# Editing a nanobody against a Mesorhizobium short-chain dehydrogenase

The target is a short-chain dehydrogenase from Mesorhizobium, and the sequence used may cover only one domain. The binding site combined helices, loops and a strand, with hydrophobic side chains lying beside charged ones.

Target sequence: MGASMMMVAFAGLEALTRALALELGPIRVNTIRPGVIDSEMWAGMPQTKREAFFALVRESFPAGRVGKVDDIGKAALFLMTNDFVTGAILEVSGGETLVSIE

Starting nanobody (VHH): QVQLVESGGGLVQAGGSLRLSCAVSGRLLSLNSVGWFRQAPGKEREFVATILWEYGITLYADSVKGRFTISRDTAKNMVFLQMNSLKIEDTALYYCAVILSDYYPDPDDENVYNYWGQGTQVTVSS

Folding the sequences together gives this model.
Amino acid sequence: MGASMMMVAFAGLEALTRALALELGPIRVNTIRPGVIDSEMWAGMPQTKREAFFALVRESFPAGRVGKVDDIGKAALFLMTNDFVTGAILEVSGGETLVSIE
Amino acid sequence: QVQLVESGGGLVQAGGSLRLSCAVSGRLLSLNSVGWFRQAPGKEREFVATILWEYGITLYADSVKGRFTISRDTAKNMVFLQMNSLKIEDTALYYCAVILSDYYPDPDDENVYNYWGQGTQVTVSS
Repeated sequence: MGASMMMVAFAGLEALTRALALELGPIRVNTIRPGVIDSEMWAGMPQTKREAFFALVRESFPAGRVGKVDDIGKAALFLMTNDFVTGAILEVSGGETLVSIE
Repeated sequence: QVQLVESGGGLVQAGGSLRLSCAVSGRLLSLNSVGWFRQAPGKEREFVATILWEYGITLYADSVKGRFTISRDTAKNMVFLQMNSLKIEDTALYYCAVILSDYYPDPDDENVYNYWGQGTQVTVSS
């Protein structure tokens, strides 16, 4: 149940994006799925542990680096300014979902 | 409401191995991390290992690094702790715990964990 509910929640968000894009047109509805971004969300983690996680990200994922808030900002600007794009799920993660971790 | 159920504890000789399991269920919105803590008799509960759920990135206490491995099965919503080269000082009640948060706090800090299991006993004999 728990694993299924978690997977359904992810699929639900993507399905919700598509459903809202359809129902609310011409209002556009898109979703960004960010990867590991160097941002304030890590501020509570001690610097040594945070750097260890970031080093592993740099070693493990195709982009070879941790994301920056500007990487997400560029994606948001694209989605906000391209009026032919709606219902999209845009992964901005440096390829993290292409790497099998388990 | 989140439920955590540990299993796999038992009696084992020093140098042996055990694999603990933690089944996580319930409202898992913002599931951030799943960790293992342990408490030996007369001692404070201490951090053992954690895994960042989304990324599979792991952190270990120094006392278990190289001997214990934390892993996850996202399809089954389970977390595992493979304990090898067990020592008498590993004897403890082992707890599974979760962080539900949109932010990444220090996973060593037991106070950031929102829900806890009841624990499974590991006893290492000579």

Residues are numbered sequentially along each chain, without an antibody numbering scheme. Every structure, gain and loss described here was computed, and none was measured.

At the start, the binder's CDR2 loop lay against target V36, W42, F53, L56 and E96. CDR3 followed the target from M41 to K49, and CDR1 touched target M6. Each design was built on, and compared with, the best sequence so far, called the baseline.

## Design 1: Y55H+Y104E+D108Y

The predicted outcome of Y55H+Y104E+D108Y was a large loss of binding. Binder Y55 had rested against target G35, V36, W42 and E96, Y104 against target M41 and W42, and D108 had formed a salt bridge with target K49. The variant had no reliable pose, so its contacts are unknown. Shrinking one ring, putting charge against hydrophobic residues and removing a salt bridge could each have hurt.

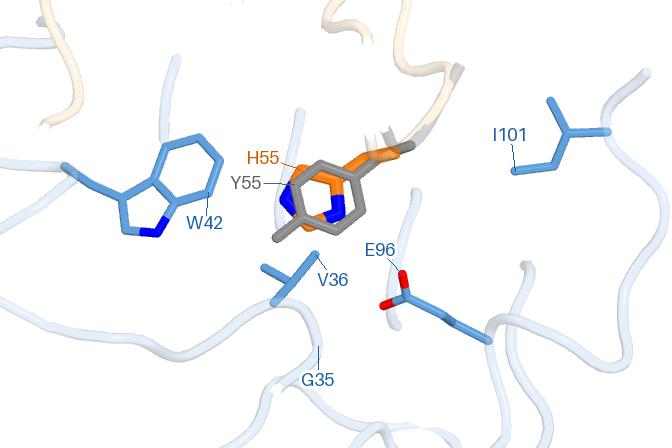
Y55H overlaid on the earlier pose near target V36, W42 and E96, with the old side chain gray, the new one orange and target residues blue. These views use one predicted model apiece and draw its polar contacts as dashes; a bond that most other predictions lack is treated as absent in the text.

## Design 2: L59E+Y104I

With L59E+Y104I, predicted binding went down. Binder L59 had touched target K49 and F53, while Y104 combined side-chain packing with backbone hydrogen bonds to target M41 and M45. No dependable pose emerged. Glutamate may suit the phenylalanine poorly, and branched isoleucine may be a poor substitute for a flat ring.

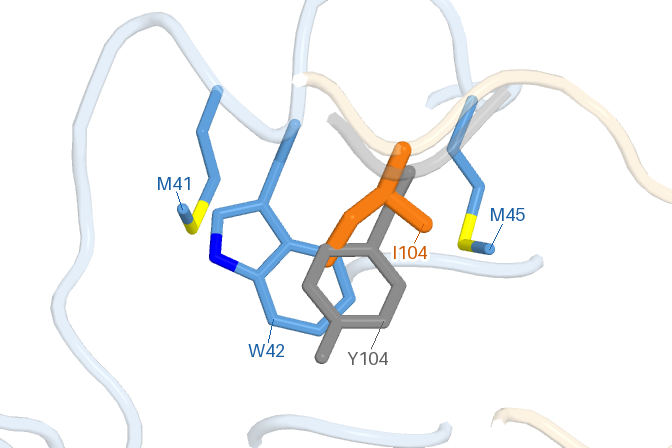
Y104I beside target M41, W42 and M45.

## Design 3: L28V+I57Y

Computationally, the binder carrying L28V+I57Y bound more favorably than the baseline. Binder V28 lost leucine's contact with target M6, whereas Y57 kept isoleucine's partners, target F53 and L56. Nearby, binder Y55 gained target F53 but lost G35, binder L52 lost target F53, and binder L59 lost target K49.

A broad aromatic ring plausibly covered this hydrophobic helix face better, although the edits were not tested separately. Both were carried into the new baseline.

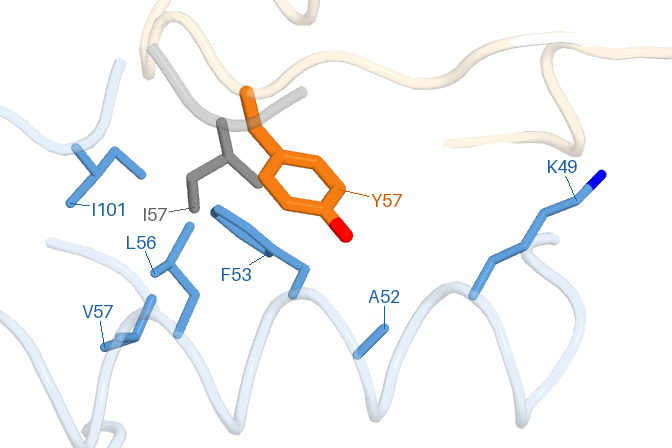
I57Y beside target A52, F53 and L56.

## Design 4: D106F+P107L

The D106F+P107L form was predicted to grip the target far less tightly. Binder D106 had hydrogen-bonded through its backbone to target G44, leaned on P46 and paired with K49. Binder P107 had only grazed target M45. The variant could not be placed with confidence, but phenylalanine cannot form a salt bridge, and removing proline may have loosened the loop.

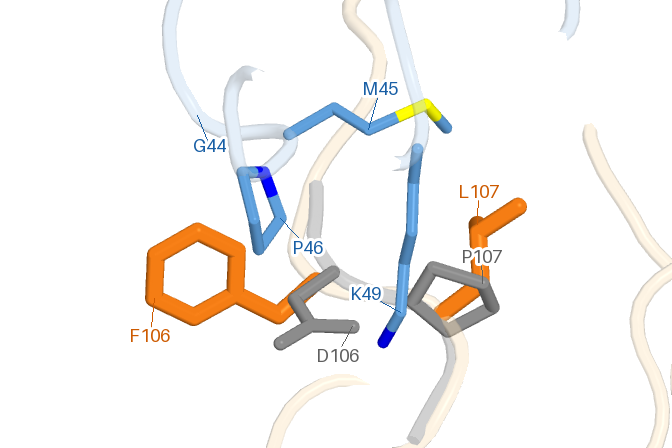
D106F+P107L overlaid on the earlier pose near target G44, M45, P46 and K49.

## Design 5: L52W+E54Y+Y57E

The sequence containing L52W+E54Y+Y57E bound much more loosely in the prediction. Binder L52 had contacted target W42, and E54 had sat near the like-charged target E96. With no trustworthy pose, the explanation is an inference: any relief of that repulsion may have been outweighed by a bulky tryptophan, or by a charge where binder Y57 had covered target F53 and L56.

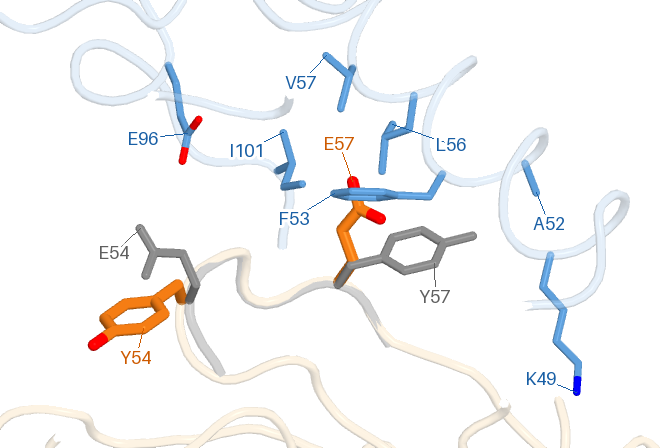
Y57E and E54Y overlaid on the earlier pose near target F53, L56 and E96.

## Design 6: L52T+Y55W+Y103A

The computed outcome of L52T+Y55W+Y103A was a steep drop in binding. Binder L52 and Y55 had shared target W42, with Y55 also reaching V36, F53 and E96. Binder Y103 had lain against target E40 and M41. The new pose was uncertain. Threonine and alanine offer less packing surface, while tryptophan may have been too large for the space.

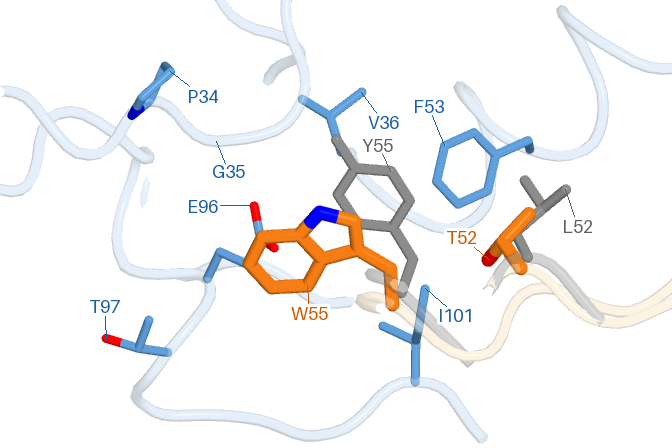
Y55W and L52T overlaid on the earlier pose near target V36, F53 and E96.

## Design 7: Y57V+Y104H

For Y57V+Y104H, modelled binding fell. Binder V57 kept target F53 but exchanged L56 for I101. Binder H104 preserved tyrosine's backbone hydrogen bonds and its packing against target M41 and W42. Smaller side chains can touch the same partners while burying less surface, which may have happened at either position.

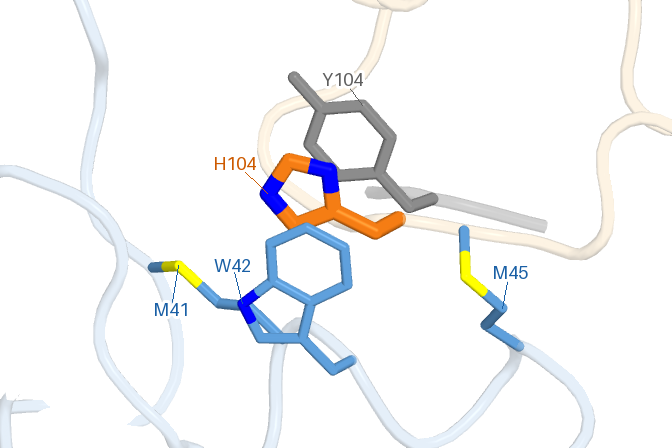
Y104H beside target M41, W42 and M45.

## Design 8: L52M+Y104W+D106H

Computationally, the binder carrying L52M+Y104W+D106H compared very unfavorably with the baseline, and no clear pose was found. The edits altered both binder L52 and Y104, which had packed against target W42, and removed the charge that binder D106 presented to target K49. Keeping position 52 hydrophobic and position 104 aromatic was not enough in this combination.

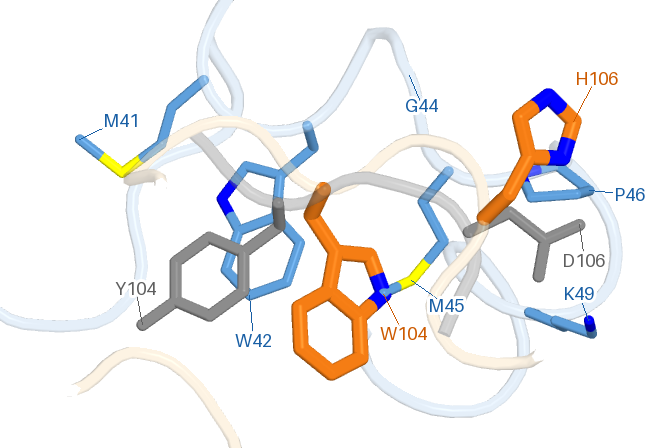
Y104W and D106H overlaid on the earlier pose near target M41, W42, P46 and K49.

## Design 9: L29F+Y55L+Y104R

The L29F+Y55L+Y104R form had a far weaker predicted grip. Binder L29 had made no lasting contact, but Y55 and Y104 had both met target W42. The variant's placement was unreliable. Losing both rings, and bringing a charge next to target M41 and W42, seems a likelier cause than the CDR1 edit.

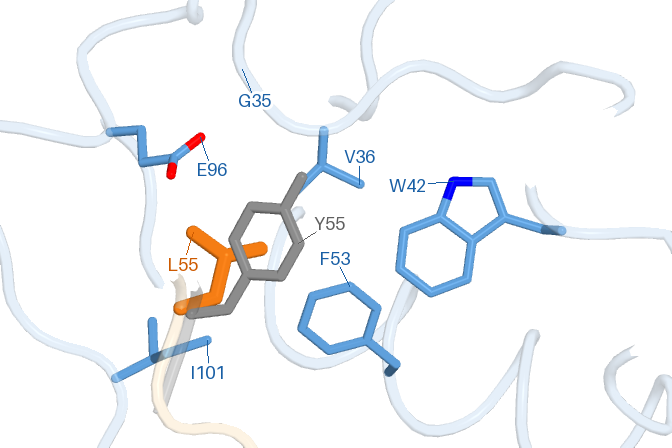
Y55L overlaid on the earlier pose near target V36, W42, F53 and E96.

## Design 10: Y57K+Y104G

The sequence containing Y57K+Y104G was predicted to bind far more loosely, again without a credible pose. Lysine put a charge where binder Y57 had met target F53 and L56. Glycine can still make backbone hydrogen bonds, but it leaves no side chain to cover target M41 and W42 and makes a loop more flexible. Either edit could explain the loss.

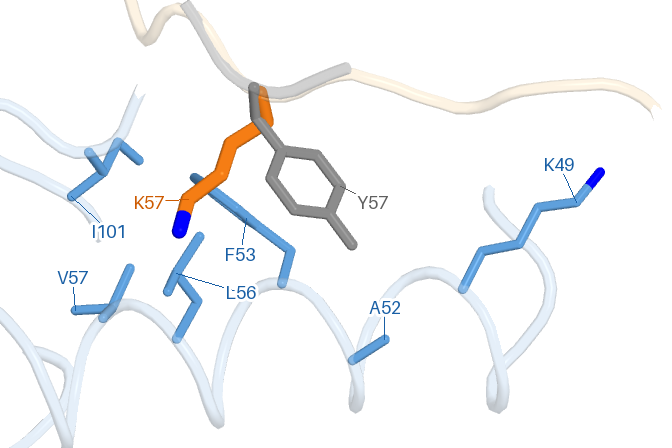
Y57K overlaid on the earlier pose near target F53 and L56.

## Design 11: V28L+E54R+T58K

The predicted outcome of V28L+E54R+T58K was a gain in binding. Where binder E54 had faced the like charge of target E96, R54 formed a salt bridge with it and a hydrogen bond to the backbone of target P34. It also came near the positive target R33, a possible cost.

Binder positions 28 and 58 had no stable contact before or after. The charge reversal is therefore the most plausible cause, though it was not isolated and the pose shifted. This design became the baseline, with the original L28 restored.

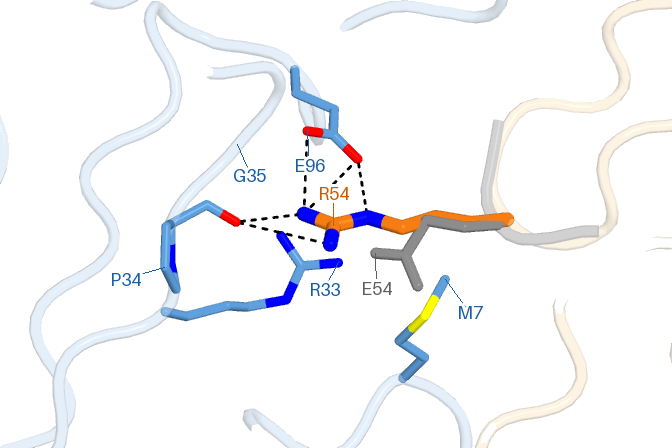
E54R beside target R33, P34 and E96.

## Design 12: L31M+Y57M

With L31M+Y57M, computed binding decreased. Binder position 31 made no steady contact in either form. Binder M57 retained target F53 and L56 and added A52, in a shifted pose. These contacts do not explain the decline, though a flexible methionine may pack less well than a rigid ring.

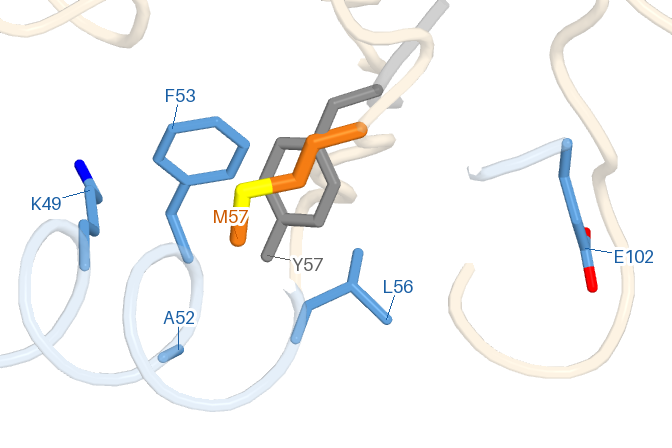
Y57M beside target A52, F53 and L56.

## Design 13: Y103L+P105E+D106Y

Computationally, the binder carrying Y103L+P105E+D106Y bound much less favorably than the baseline. Binder L103 kept target M41 but lost E40, and E105 pressed on target G44, which proline had only brushed. Binder Y106 lay against target P46 and K49 without aspartate's salt bridge or its backbone bond to G44.

The pose moved: binder Y104 gained target M45, but L52 left target W42 and D108 lost its salt bridge to target K49. The added packing apparently could not replace the lost polar bonds.

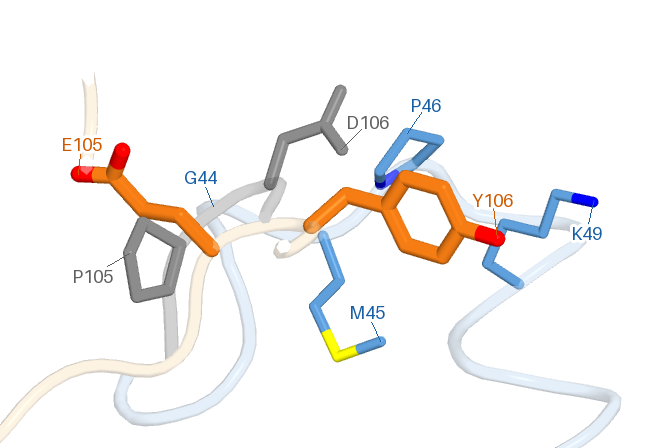
D106Y and P105E beside target G44, M45, P46 and K49.

## Design 14: L31F+S101F+Y104L

The L31F+S101F+Y104L form was modelled as gripping the target much less tightly. Like the residues they replaced, neither new phenylalanine held a contact. Binder L104 still touched target M41 and W42 and kept the backbone bond to M45, but lost the one to M41. As the pose shifted, binder L52 and Y55 lost target W42, and Y103 lost target E40, suggesting that the disturbance spread across both loops.

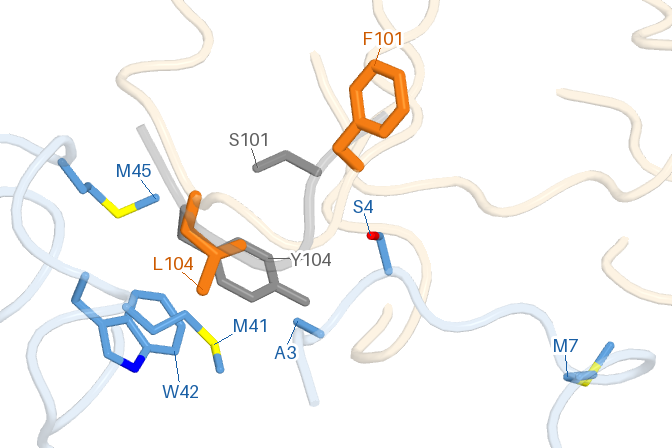
Y104L and S101F with target M7, M41, W42 and M45.

## Design 15: L29E+L31R+D106N

The sequence containing L29E+L31R+D106N was predicted to bind more loosely. Binder position 29 stayed out of contact, while R31 newly reached target M41. Binder L59 regained target K49, and Y103 lost target E40.

Binder N106 kept aspartate's contacts with target G44 and P46, but the salt bridge to K49 became a hydrogen bond. Since asparagine is nearly the same shape, the result suggests that charge matters here, although the CDR1 edits may have contributed.

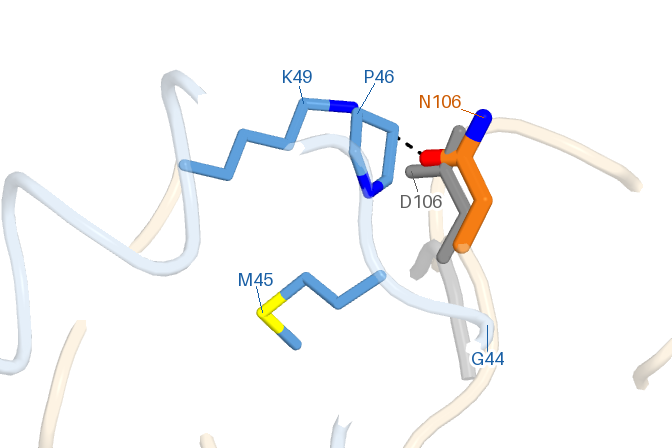
D106N beside target G44, P46 and K49.

## Design 16: L29S+G56L+D108E

The expected outcome of L29S+G56L+D108E was weaker binding. Binder S29 remained without a partner, and binder L56, like the glycine before it, only skimmed target E102. Binder E108 kept the salt bridge to target K49 and added packing against it. The contacts leave the loss unexplained, though replacing glycine may have strained CDR2.

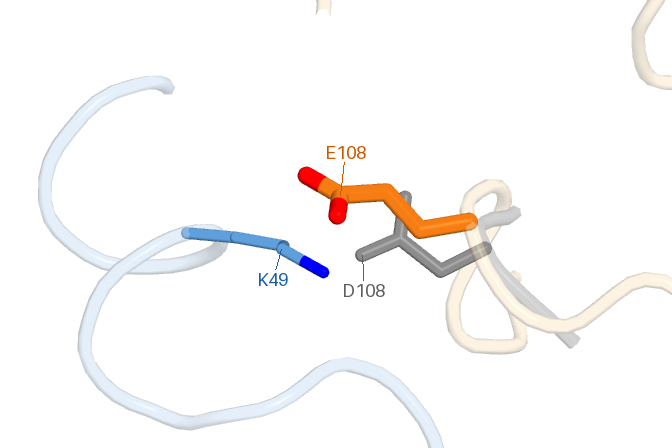
D108E beside target K49.

## Design 17: L31G+D106K

For L31G+D106K, predicted binding fell sharply, and no pose could be trusted. Binder L31 had held no steady contact, whereas D106 had paired with target K49. Lysine would turn that attraction into repulsion, the likelier cause, although glycine could also have unsettled CDR1.

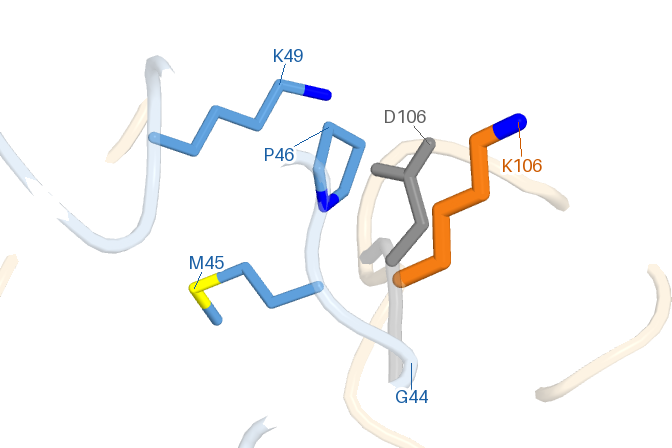
D106K overlaid on the earlier pose near target G44, P46 and K49.

## The final design

Design 11 was the best overall, differing from the start by E54R+I57Y+T58K. Its predicted binding was far better than the starting nanobody's, and its interface was modelled with moderate confidence.

Final sequence: QVQLVESGGGLVQAGGSLRLSCAVSGRLLSLNSVGWFRQAPGKEREFVATILWRYGYKLYADSVKGRFTISRDTAKNMVFLQMNSLKIEDTALYYCAVILSDYYPDPDDENVYNYWGQGTQVTVSS

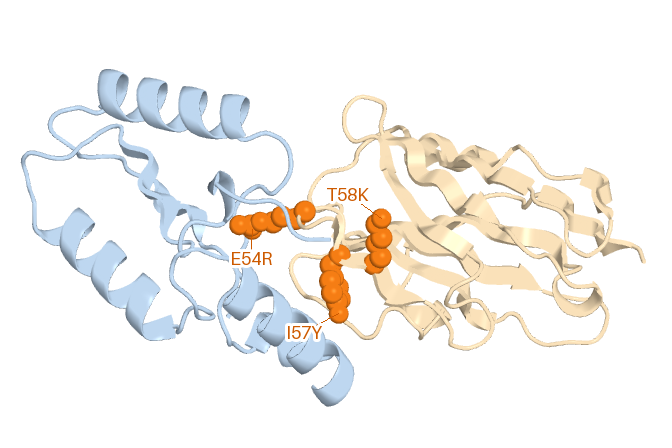
The final complex, with the target pale blue, the binder pale orange and the side chains that differ from the start as orange spheres.

## What this target wants from a binder

Because edits always came in groups, the preferences at single positions are inferences. In CDR2, the predictions favored hydrophobic coverage: binder L52 against target W42, Y55 among target V36, W42, F53, E96 and I101, and Y57 across target F53 and L56. They also favored arginine at binder position 54, where it could pair with target E96 and reach the P34 backbone.

In CDR3, the predictions favored the original residues. Binder Y103 covered target E40 and M41, while Y104 packed against target M41 and W42 and bonded to the M41 and M45 backbone. Binder D106 and D108 supplied short, negative side chains for target K49, with D106 also making a backbone bond to target G44.

The predictions argued against replacing these tyrosines, even with other aromatics, putting charges on the hydrophobic patches, or neutralizing or reversing D106. They favored keeping the close packing around target W42 and F53 and giving target E96 and K49 partners of opposite charge.